The target is the damage-inducible protein DinB from Chloroflexota: MNTDHLLMLFDYNYWANGRILEQTAKVSPEQYTAPASVPFGSLRGTLVHLLSAERTWRMRCQEGISPSAMLSETGYATFDQLISLWREEESAMRAYIRTLSEADLEKPIRYTNTKGATLEVRLSHILTHVVNHGTQHRSEAAILLTDFGHSPGDLDFIYFSLAQQPTGARPS

The starting binder is a nanobody, numbered sequentially along its chain: EVKLVESGGGLVQPGGSLRLSCAASGSVSLSKIAGWYRQTPGKQRDLVADIFSGGTTIYGDSVKGRFTISRDNTKNTVYLQMNSLKPEDTAVYYCYGMTSSGRGYWGQGTQVTVSS

A model of the two together, with the target as the first chain:
């Protein structure tokens, strides 16, 4: 992995987040919090978890700080609160990534998980995990959004790549 | 190089109105995601309004019904119409824009002061 590839992965991450968030803006407050059969209980719970994971990994990698708890869903109860924090996290993560050399990407990060275990993982693997983890939970959100009548459309990485081309046609 | 430039801030009495403008220069279009955020000392920037690529808008709870975001794609500009201004609206207002490639940009901010 090189730094250009890493930047492209995070460009995709925020492109995909943007598509999810636009459709989320269309759901009712009742739909946003409705109980659902997904790991984090609702559309709100899924999105709060996704943001919390992005922020937690940045703090571990950049600041050497291991939060003892993830963000609370009730602490970010409204969509505007979620958006506000996500814009700040997006800016902070991009600023962090731009400081990294290729040598930095091969180094291990030592952190403590929310269960108190100390772990060590290569930085490149952690940053790949952030985007991969995002794809997992965006897929859960996309299913809920589609059921609510607000499909975000296709979030495949290849469609992001095609959309960056000046004259490229997207497969339909 | 992308630059976002806010204008239209100033001093206004409670109940008054202001209109903020944000123009983008360079190769970046504000036709995707654009918005207005505000910051008081010691706090993060909070959502005032976003407008998404499909035209969907969202507002912070404290400004709903009083503020309106709009966009002119031919001028690469986003606007915030602020009506019924309150002292609590006093802040630095920042323009935000996200490009089609998912890159977010911030302006330098414009001061809005609501005081009698």
């Amino acid at each position: 992995m090189n730094t250009d590839h890493l930047l492209m992965l995070f460009d995709y991450n925020y492109w995909a987040n943007g598509r999810i968030l636009e459709q989320t803006a269309k759901v009712s407050p009742e739909q946003y919090t409705a109980p659902a059969s997904v790991p984090f209980g609702s559309l709100r719970g899924t999105l709060v978890h996704l943001l919390s994971a992005e922020r937690t990994w940045r703090m571990r990698c950049q600041e050497g700080i291991s939060p003892s708890a993830m963000l609370s869903e009730t602490g970010y109860a409204t969509f505007d609160q979620l958006i506000s924090l996500w814009r700040e996290e997006e800016s902070a993560m991009r600023a962090y990534i731009r400081t990294l050399s290729e040598a930095d990407l091969e180094k291990p990060i030592r952190y403590t998980n929310t269960k108190g275990a100390t772990l060590e993982v290569r930085l490149s693997h952690i940053l790949t995990h952030v985007v991969n983890h995002g794809t997992q939970h965006r897929s859960e959100a996309a299913i809920l959004l589609t059921d609510f009548g607000h499909s975000p459309g296709d979030l495949d990485f290849i469609y992001f790549s095609l959309a960056q081309q000046p004259t490229g046609a997207r497969p339909s | 190089e992308v630059k976002l430039v806010e204008s239209g801030g100033g001093l206004v009495q409670p109940g008054g109105s202001l209109r903020l403008s944000c123009a983008a220069s360079g190769s970046v279009s504000l036709s995707k995601i654009a918005g207005w955020y505000r910051q008081t000392p010691g706090k993060q920037r909070d959502l005032v309004a976003d407008i998404f690529s499909g035209g969907t808008t969202i507002y912070g709870d404290s400004v709903k019904g009083r503020f309106t975001i709009s966009r002119d794609n031919t001028k690469n500009t986003v606007y915030l119409q602020m009506n019924s201004l309150k002292p609590e609206d006093t802040a630095v207002y920042y323009c935000y824009g996200m490009t089609s490639s998912g890159r977010g940009y911030w302006g330098q901010g414009t001061q809005v002061t609501v005081s009698s």

Every structure and outcome here is a computed prediction, and none has been confirmed by experiment.

## Trial 1: S101→G

The binder's S101, in CDR3, only grazes the target's D11, F160 and Q164. Which way, if any, does predicted binding change with S101→G?

There is no real change, so the edit is not kept. Glycine grazes the same residues, while the binder's S100 gains a backbone hydrogen bond to the target's Q164. The serine side chain at 101 seems to contribute little.

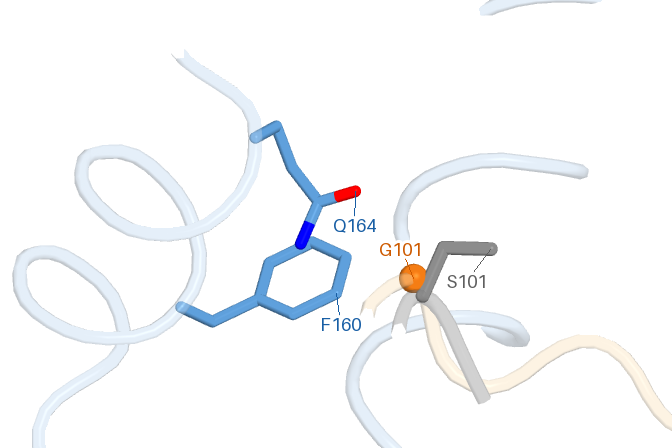
S101→G beside the target's F160 and Q164, with the old side chain gray, the new one orange and target residues blue. The close-ups each come from a single predicted structure, whose polar contacts are dashed; some don't hold up in repeat predictions, and the text doesn't count them.

## Trial 2: F52→K

In CDR2, the binder's F52 rests against L21 and E22 on a target helix. Is F52→K harmful or helpful?

Very harmful, the prediction suggests, and it is dropped. The model finds no convincing way to dock the variant. Lysine could in principle pair with the target's E22, but it probably cannot replace a broad, nonpolar ring against L21.

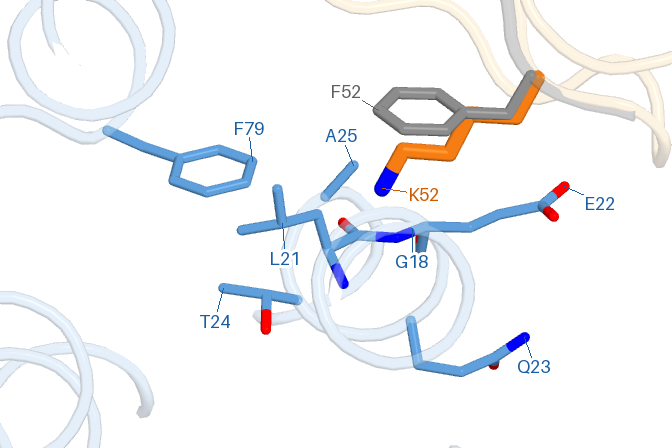
F52→K laid onto the earlier pose, near the target's L21, E22 and A25.

## Trial 3: R103→Y

The binder's R103, in CDR3, forms a salt bridge with the target's D11 and lies against both D11 and the like-charged R94. Does R103→Y tighten or loosen the modelled complex?

It loosens it greatly and is discarded. Tyrosine merely brushes the target's D11, R94 and R98, and packing shifts elsewhere in the interface. Losing the salt bridge likely outweighs any relief from repulsion.

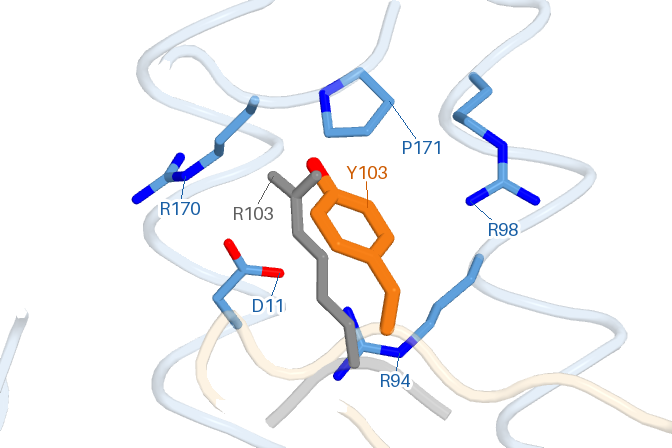
R103→Y with the target's D11, R94 and R98.

## Trial 4: I33→Y

The binder's I33, in CDR1, sits against the target's helical G18. Is binding preserved with I33→Y?

No, predicted binding falls sharply, and isoleucine stays. No reliable complex emerges. Glycine lets a neighbour come close to its helix, and that narrow space may not hold a tyrosine ring.

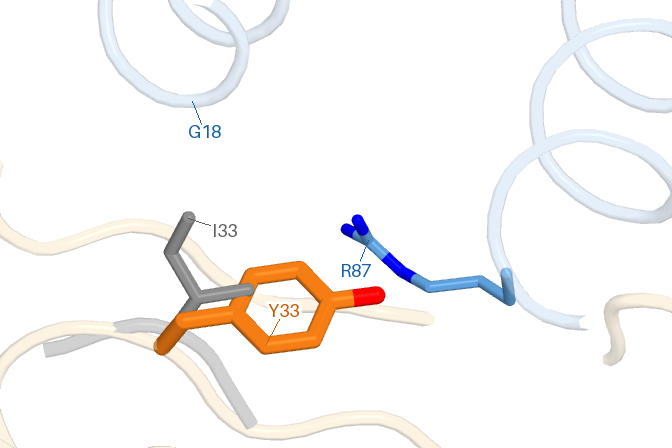
I33→Y placed on the earlier pose, with the target's G18 and R87.

## Trial 5: Y96→W

At the base of CDR3, the binder's Y96 leans on the target's R87 and hydrogen bonds to its E90. How is binding affected by Y96→W?

Very negatively in the model, so the edit is dropped. Tryptophan still meets the target's R87, but the bond to E90 is gone, as are some framework contacts with the target's E88 and D80. Tyrosine's hydroxyl probably matters, and the larger ring may also nudge the binder out of place.

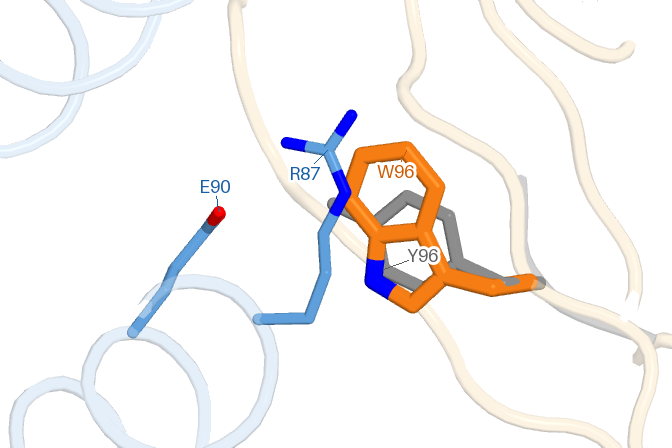
Y96→W next to the target's R87 and E90.

## Trial 6: F52→T

The working design still has F52 against the target's L21 and E22. In what direction, if any, would F52→T move binding?

Far downward, by prediction, and it is not kept. The binder's placement becomes uncertain. Threonine adds no charge, which suggests that losing the ring is trouble enough.

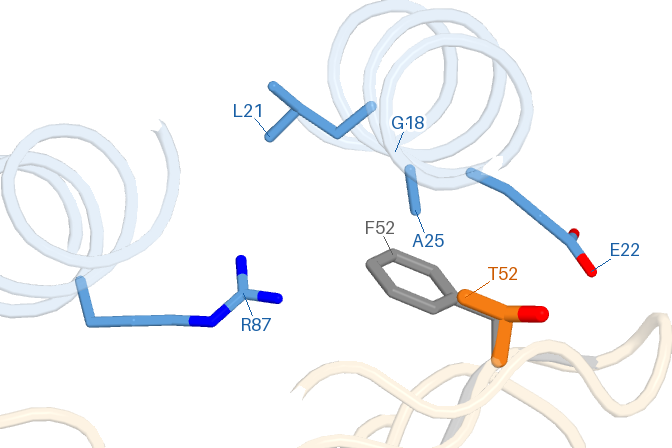
F52→T overlaid on the earlier pose, near the target's L21, E22 and A25.

## Trial 7: F52→A

Alanine trims the binder's F52, which covers the target's L21 and E22, to a methyl group. Which way does binding change with F52→A?

Predicted binding deteriorates severely, again without a trustworthy pose, and phenylalanine stays. With charged, polar and small nonpolar replacements all faring alike, this site appears to need a large hydrophobic surface.

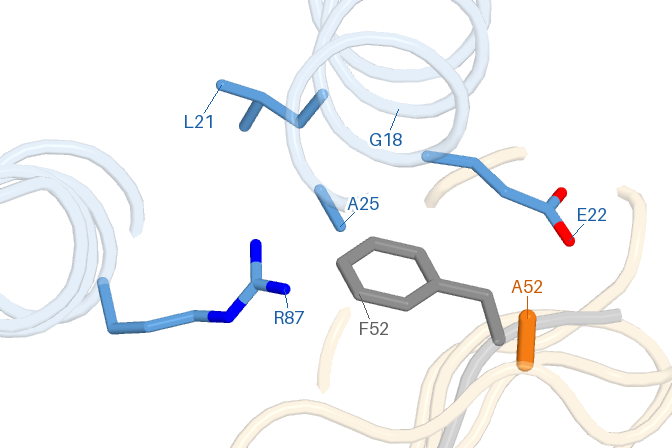
F52→A laid onto the earlier pose, near the target's L21, E22 and A25.

## Trial 8: K32→L

The binder's K32, in CDR1, has no lasting contact with the target. Is K32→L harmful or helpful?

Helpful, according to the prediction, and the variant becomes the working design. Leucine settles against the target's helical W15, although the binder's I33 eases away from the target's G18. A nonpolar side chain covering the tryptophan ring likely supplies packing that the flexible, charged lysine does not.

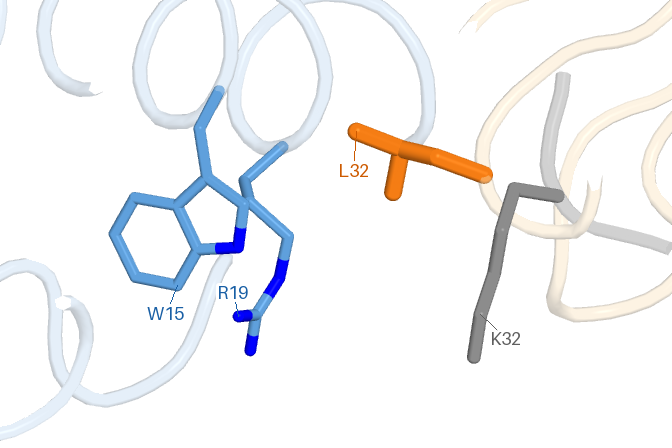
K32→L with the target's W15 and R19.

## Trial 9: I33→T

The binder's I33 now only skims the target's G18 and R87. Does I33→T tighten or loosen the modelled complex?

It loosens it, so the edit is left out. Threonine skims only the target's R87. Elsewhere, CDR2 gains packing on the target's A25 and CDR3 a hydrogen bond to its E90, while some packing on I83 and E22 is lost. These mixed changes offer no clear explanation, though isoleucine may help position the neighbouring loops.

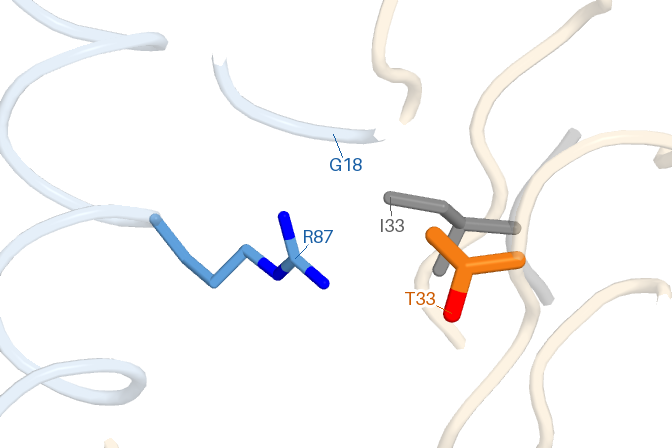
I33→T near the target's G18 and R87.

## Trial 10: G54→F

The binder's G54, in CDR2, hydrogen bonds through its backbone to the target's E22. Is binding preserved with G54→F?

No, it is predicted to weaken, and glycine stays. The hydrogen bond survives and the ring adds packing on the target's E22, so the contacts do not explain the loss. The turn may need a backbone shape that glycine adopts most easily.

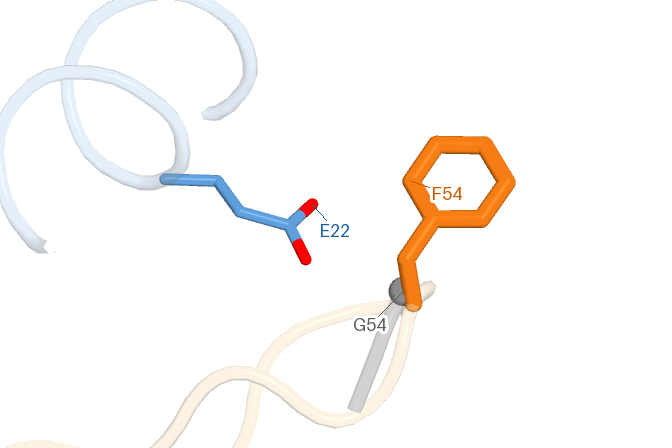
G54→F beside the target's E22.

## Trial 11: G54→H

Histidine offers a more polar ring in place of the binder's G54, whose backbone bonds to the target's E22. How is binding affected by G54→H?

Very negatively, the model predicts, and the edit is discarded. Histidine also keeps the bond and lies against the target's E22. Both rings may strain the turn, though the contacts do not show why histidine costs more.

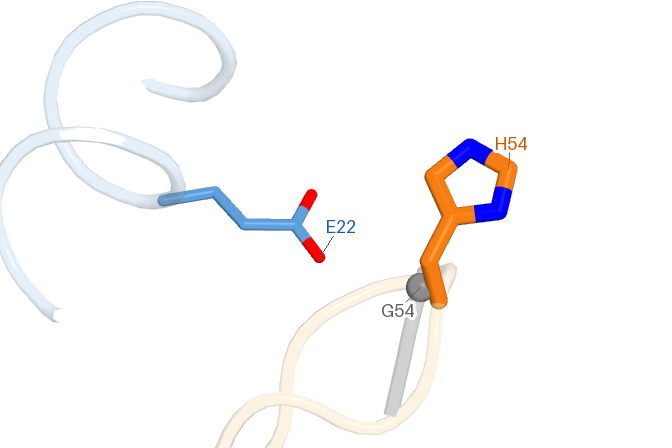
G54→H beside the target's E22.

## Trial 12: I33→Y

With L32 in the working design, the binder's I33 makes only glancing contact with the target's G18 and R87. In what direction, if any, would I33→Y move binding now?

Steeply downward in the prediction, so it is dropped again. Once more the model cannot settle on a complex. Light contact evidently need not mean room for a bulky ring.

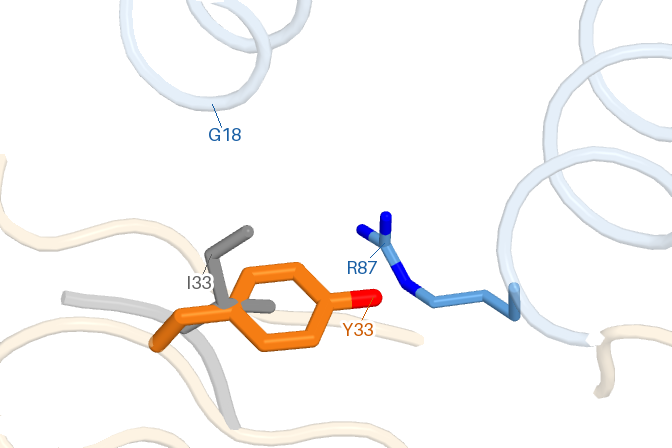
I33→Y overlaid on the earlier pose, with the target's G18 and R87.

## Trial 13: R103→K

In the working design, the binder's R103 presses against the target's D11 and forms a salt bridge with it. Which way does binding change with R103→K?

Predicted binding improves, and the edit joins L32 in the working design. Lysine keeps the salt bridge without the extra packing. The contacts alone do not explain the gain, but its smaller charged tip may fit better here. Set beside the tyrosine result, this suggests that positive charge matters more than bulk.

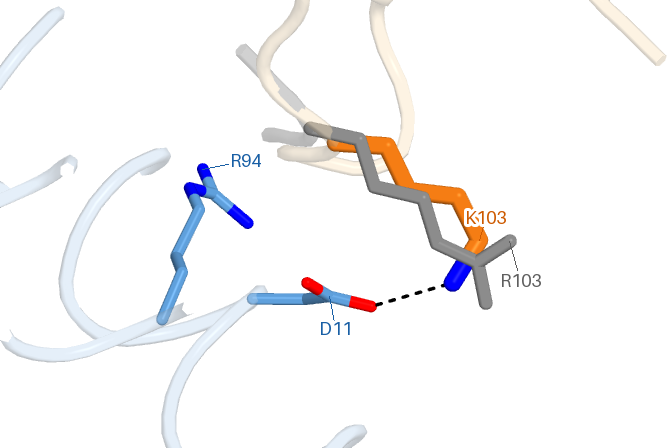
R103→K with the target's D11 and R94.

## Trial 14: G102→N

The binder's G102, in CDR3, makes a backbone hydrogen bond to the target's R94. Is G102→N harmful or helpful?

Very harmful, judging by the model, and it is not kept. Asparagine retains the bond and reaches the target's W15, but the binder's L32 loses its hold on that ring. Packing on the target's E88 and E90 also fades, despite a new hydrogen bond to its S91. The added side chain probably displaces a better partner for the tryptophan.

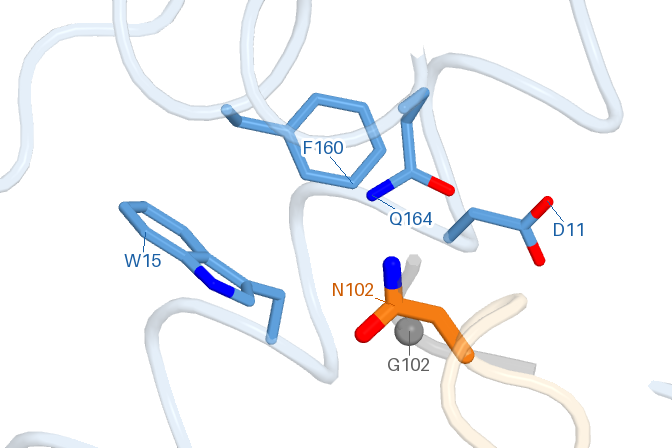
G102→N among the target's D11, W15, F160 and Q164.

## Trial 15: D50→S

The binder's D50, in CDR2, forms a salt bridge with the target's helical R87. Does D50→S tighten or loosen the modelled complex?

It loosens it, and aspartate stays. Serine makes no stable contact, and the framework loses some contact with the target's I83 and D80. The charge pair likely helps seat this face of the binder.

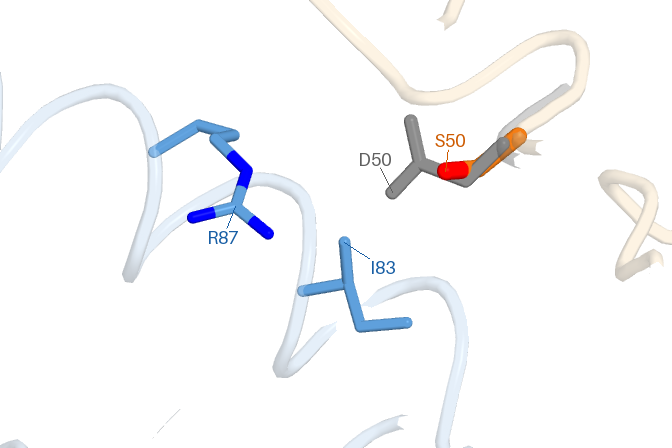
D50→S near the target's I83 and R87.

## Trial 16: T56→Y

The binder's T56, in CDR2, hydrogen bonds to the target's E22 and nestles against E22 and K26. Is binding preserved with T56→Y?

No, predicted binding is greatly reduced, and the edit is discarded. Tyrosine trades those contacts for packing on the target's A25, and the binder's L47 parts from the target's I83. A short side chain seems to hold its hydroxyl where the glutamate can use it, while tyrosine's reaches too far.

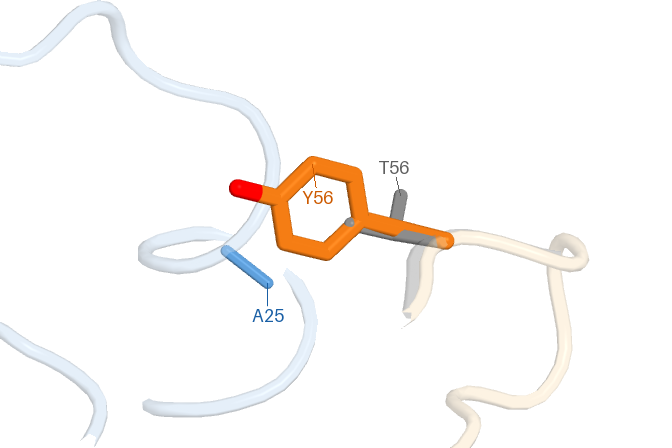
T56→Y by the target's A25, with the old binder laid onto the new pose.

## Trial 17: D50→R

The working design's D50 remains paired with the target's R87. How is binding affected by D50→R?

Very negatively, by prediction, and the edit is dropped. No dependable pose is found. Where serine only removes the attraction, arginine probably adds repulsion and crowding.

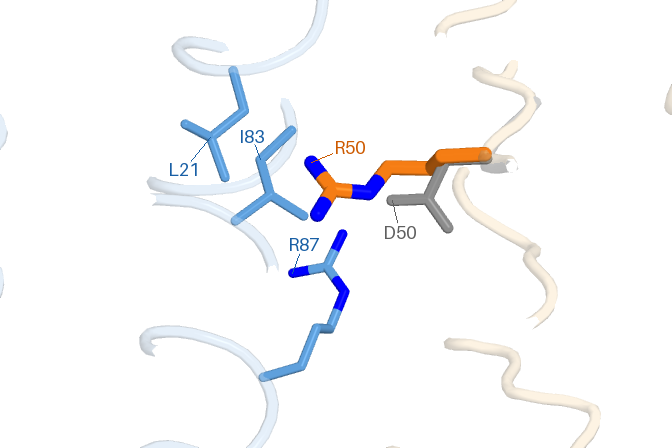
D50→R placed on the earlier pose, near the target's L21, I83 and R87.

## The best design

The best design carries K32→L + R103→K. It has a confidently modelled interface and is predicted to bind far better than the start: EVKLVESGGGLVQPGGSLRLSCAASGSVSLSLIAGWYRQTPGKQRDLVADIFSGGTTIYGDSVKGRFTISRDNTKNTVYLQMNSLKPEDTAVYYCYGMTSSGKGYWGQGTQVTVSS

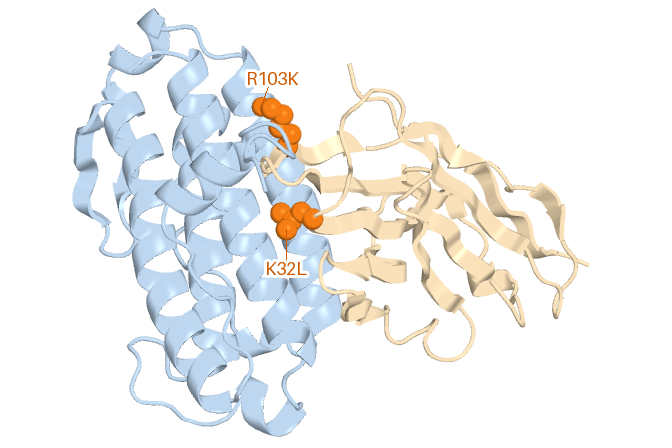
The final complex, with the target pale blue, the binder pale orange and the side chains changed from the start as orange spheres.

## What does this target want from a binder?

The predictions favor nonpolar cover for the target's W15 and L21, supplied by leucine at binder position 32 and phenylalanine at 52. They also favor matched charges: the binder's D50 against the target's R87, and its K103 against the target's D11. Hydroxyls on the binder's T56 and Y96 suit the target's E22 and E90, respectively.

The binder's framework carries contacts too, though no trial edits it. Its Y37 and W106 flank the target's R87, its R45 pairs with the target's E88, and its L47 lies on the target's D80 and I83.

In the binder, the predictions favor keeping isoleucine at 33 and glycine at 54 and 102. They argue against bulkier rings at 33, 56 and 96, against removing the ring at 52 or the charge at 50 or 103, and against setting a positive charge opposite the target's R87.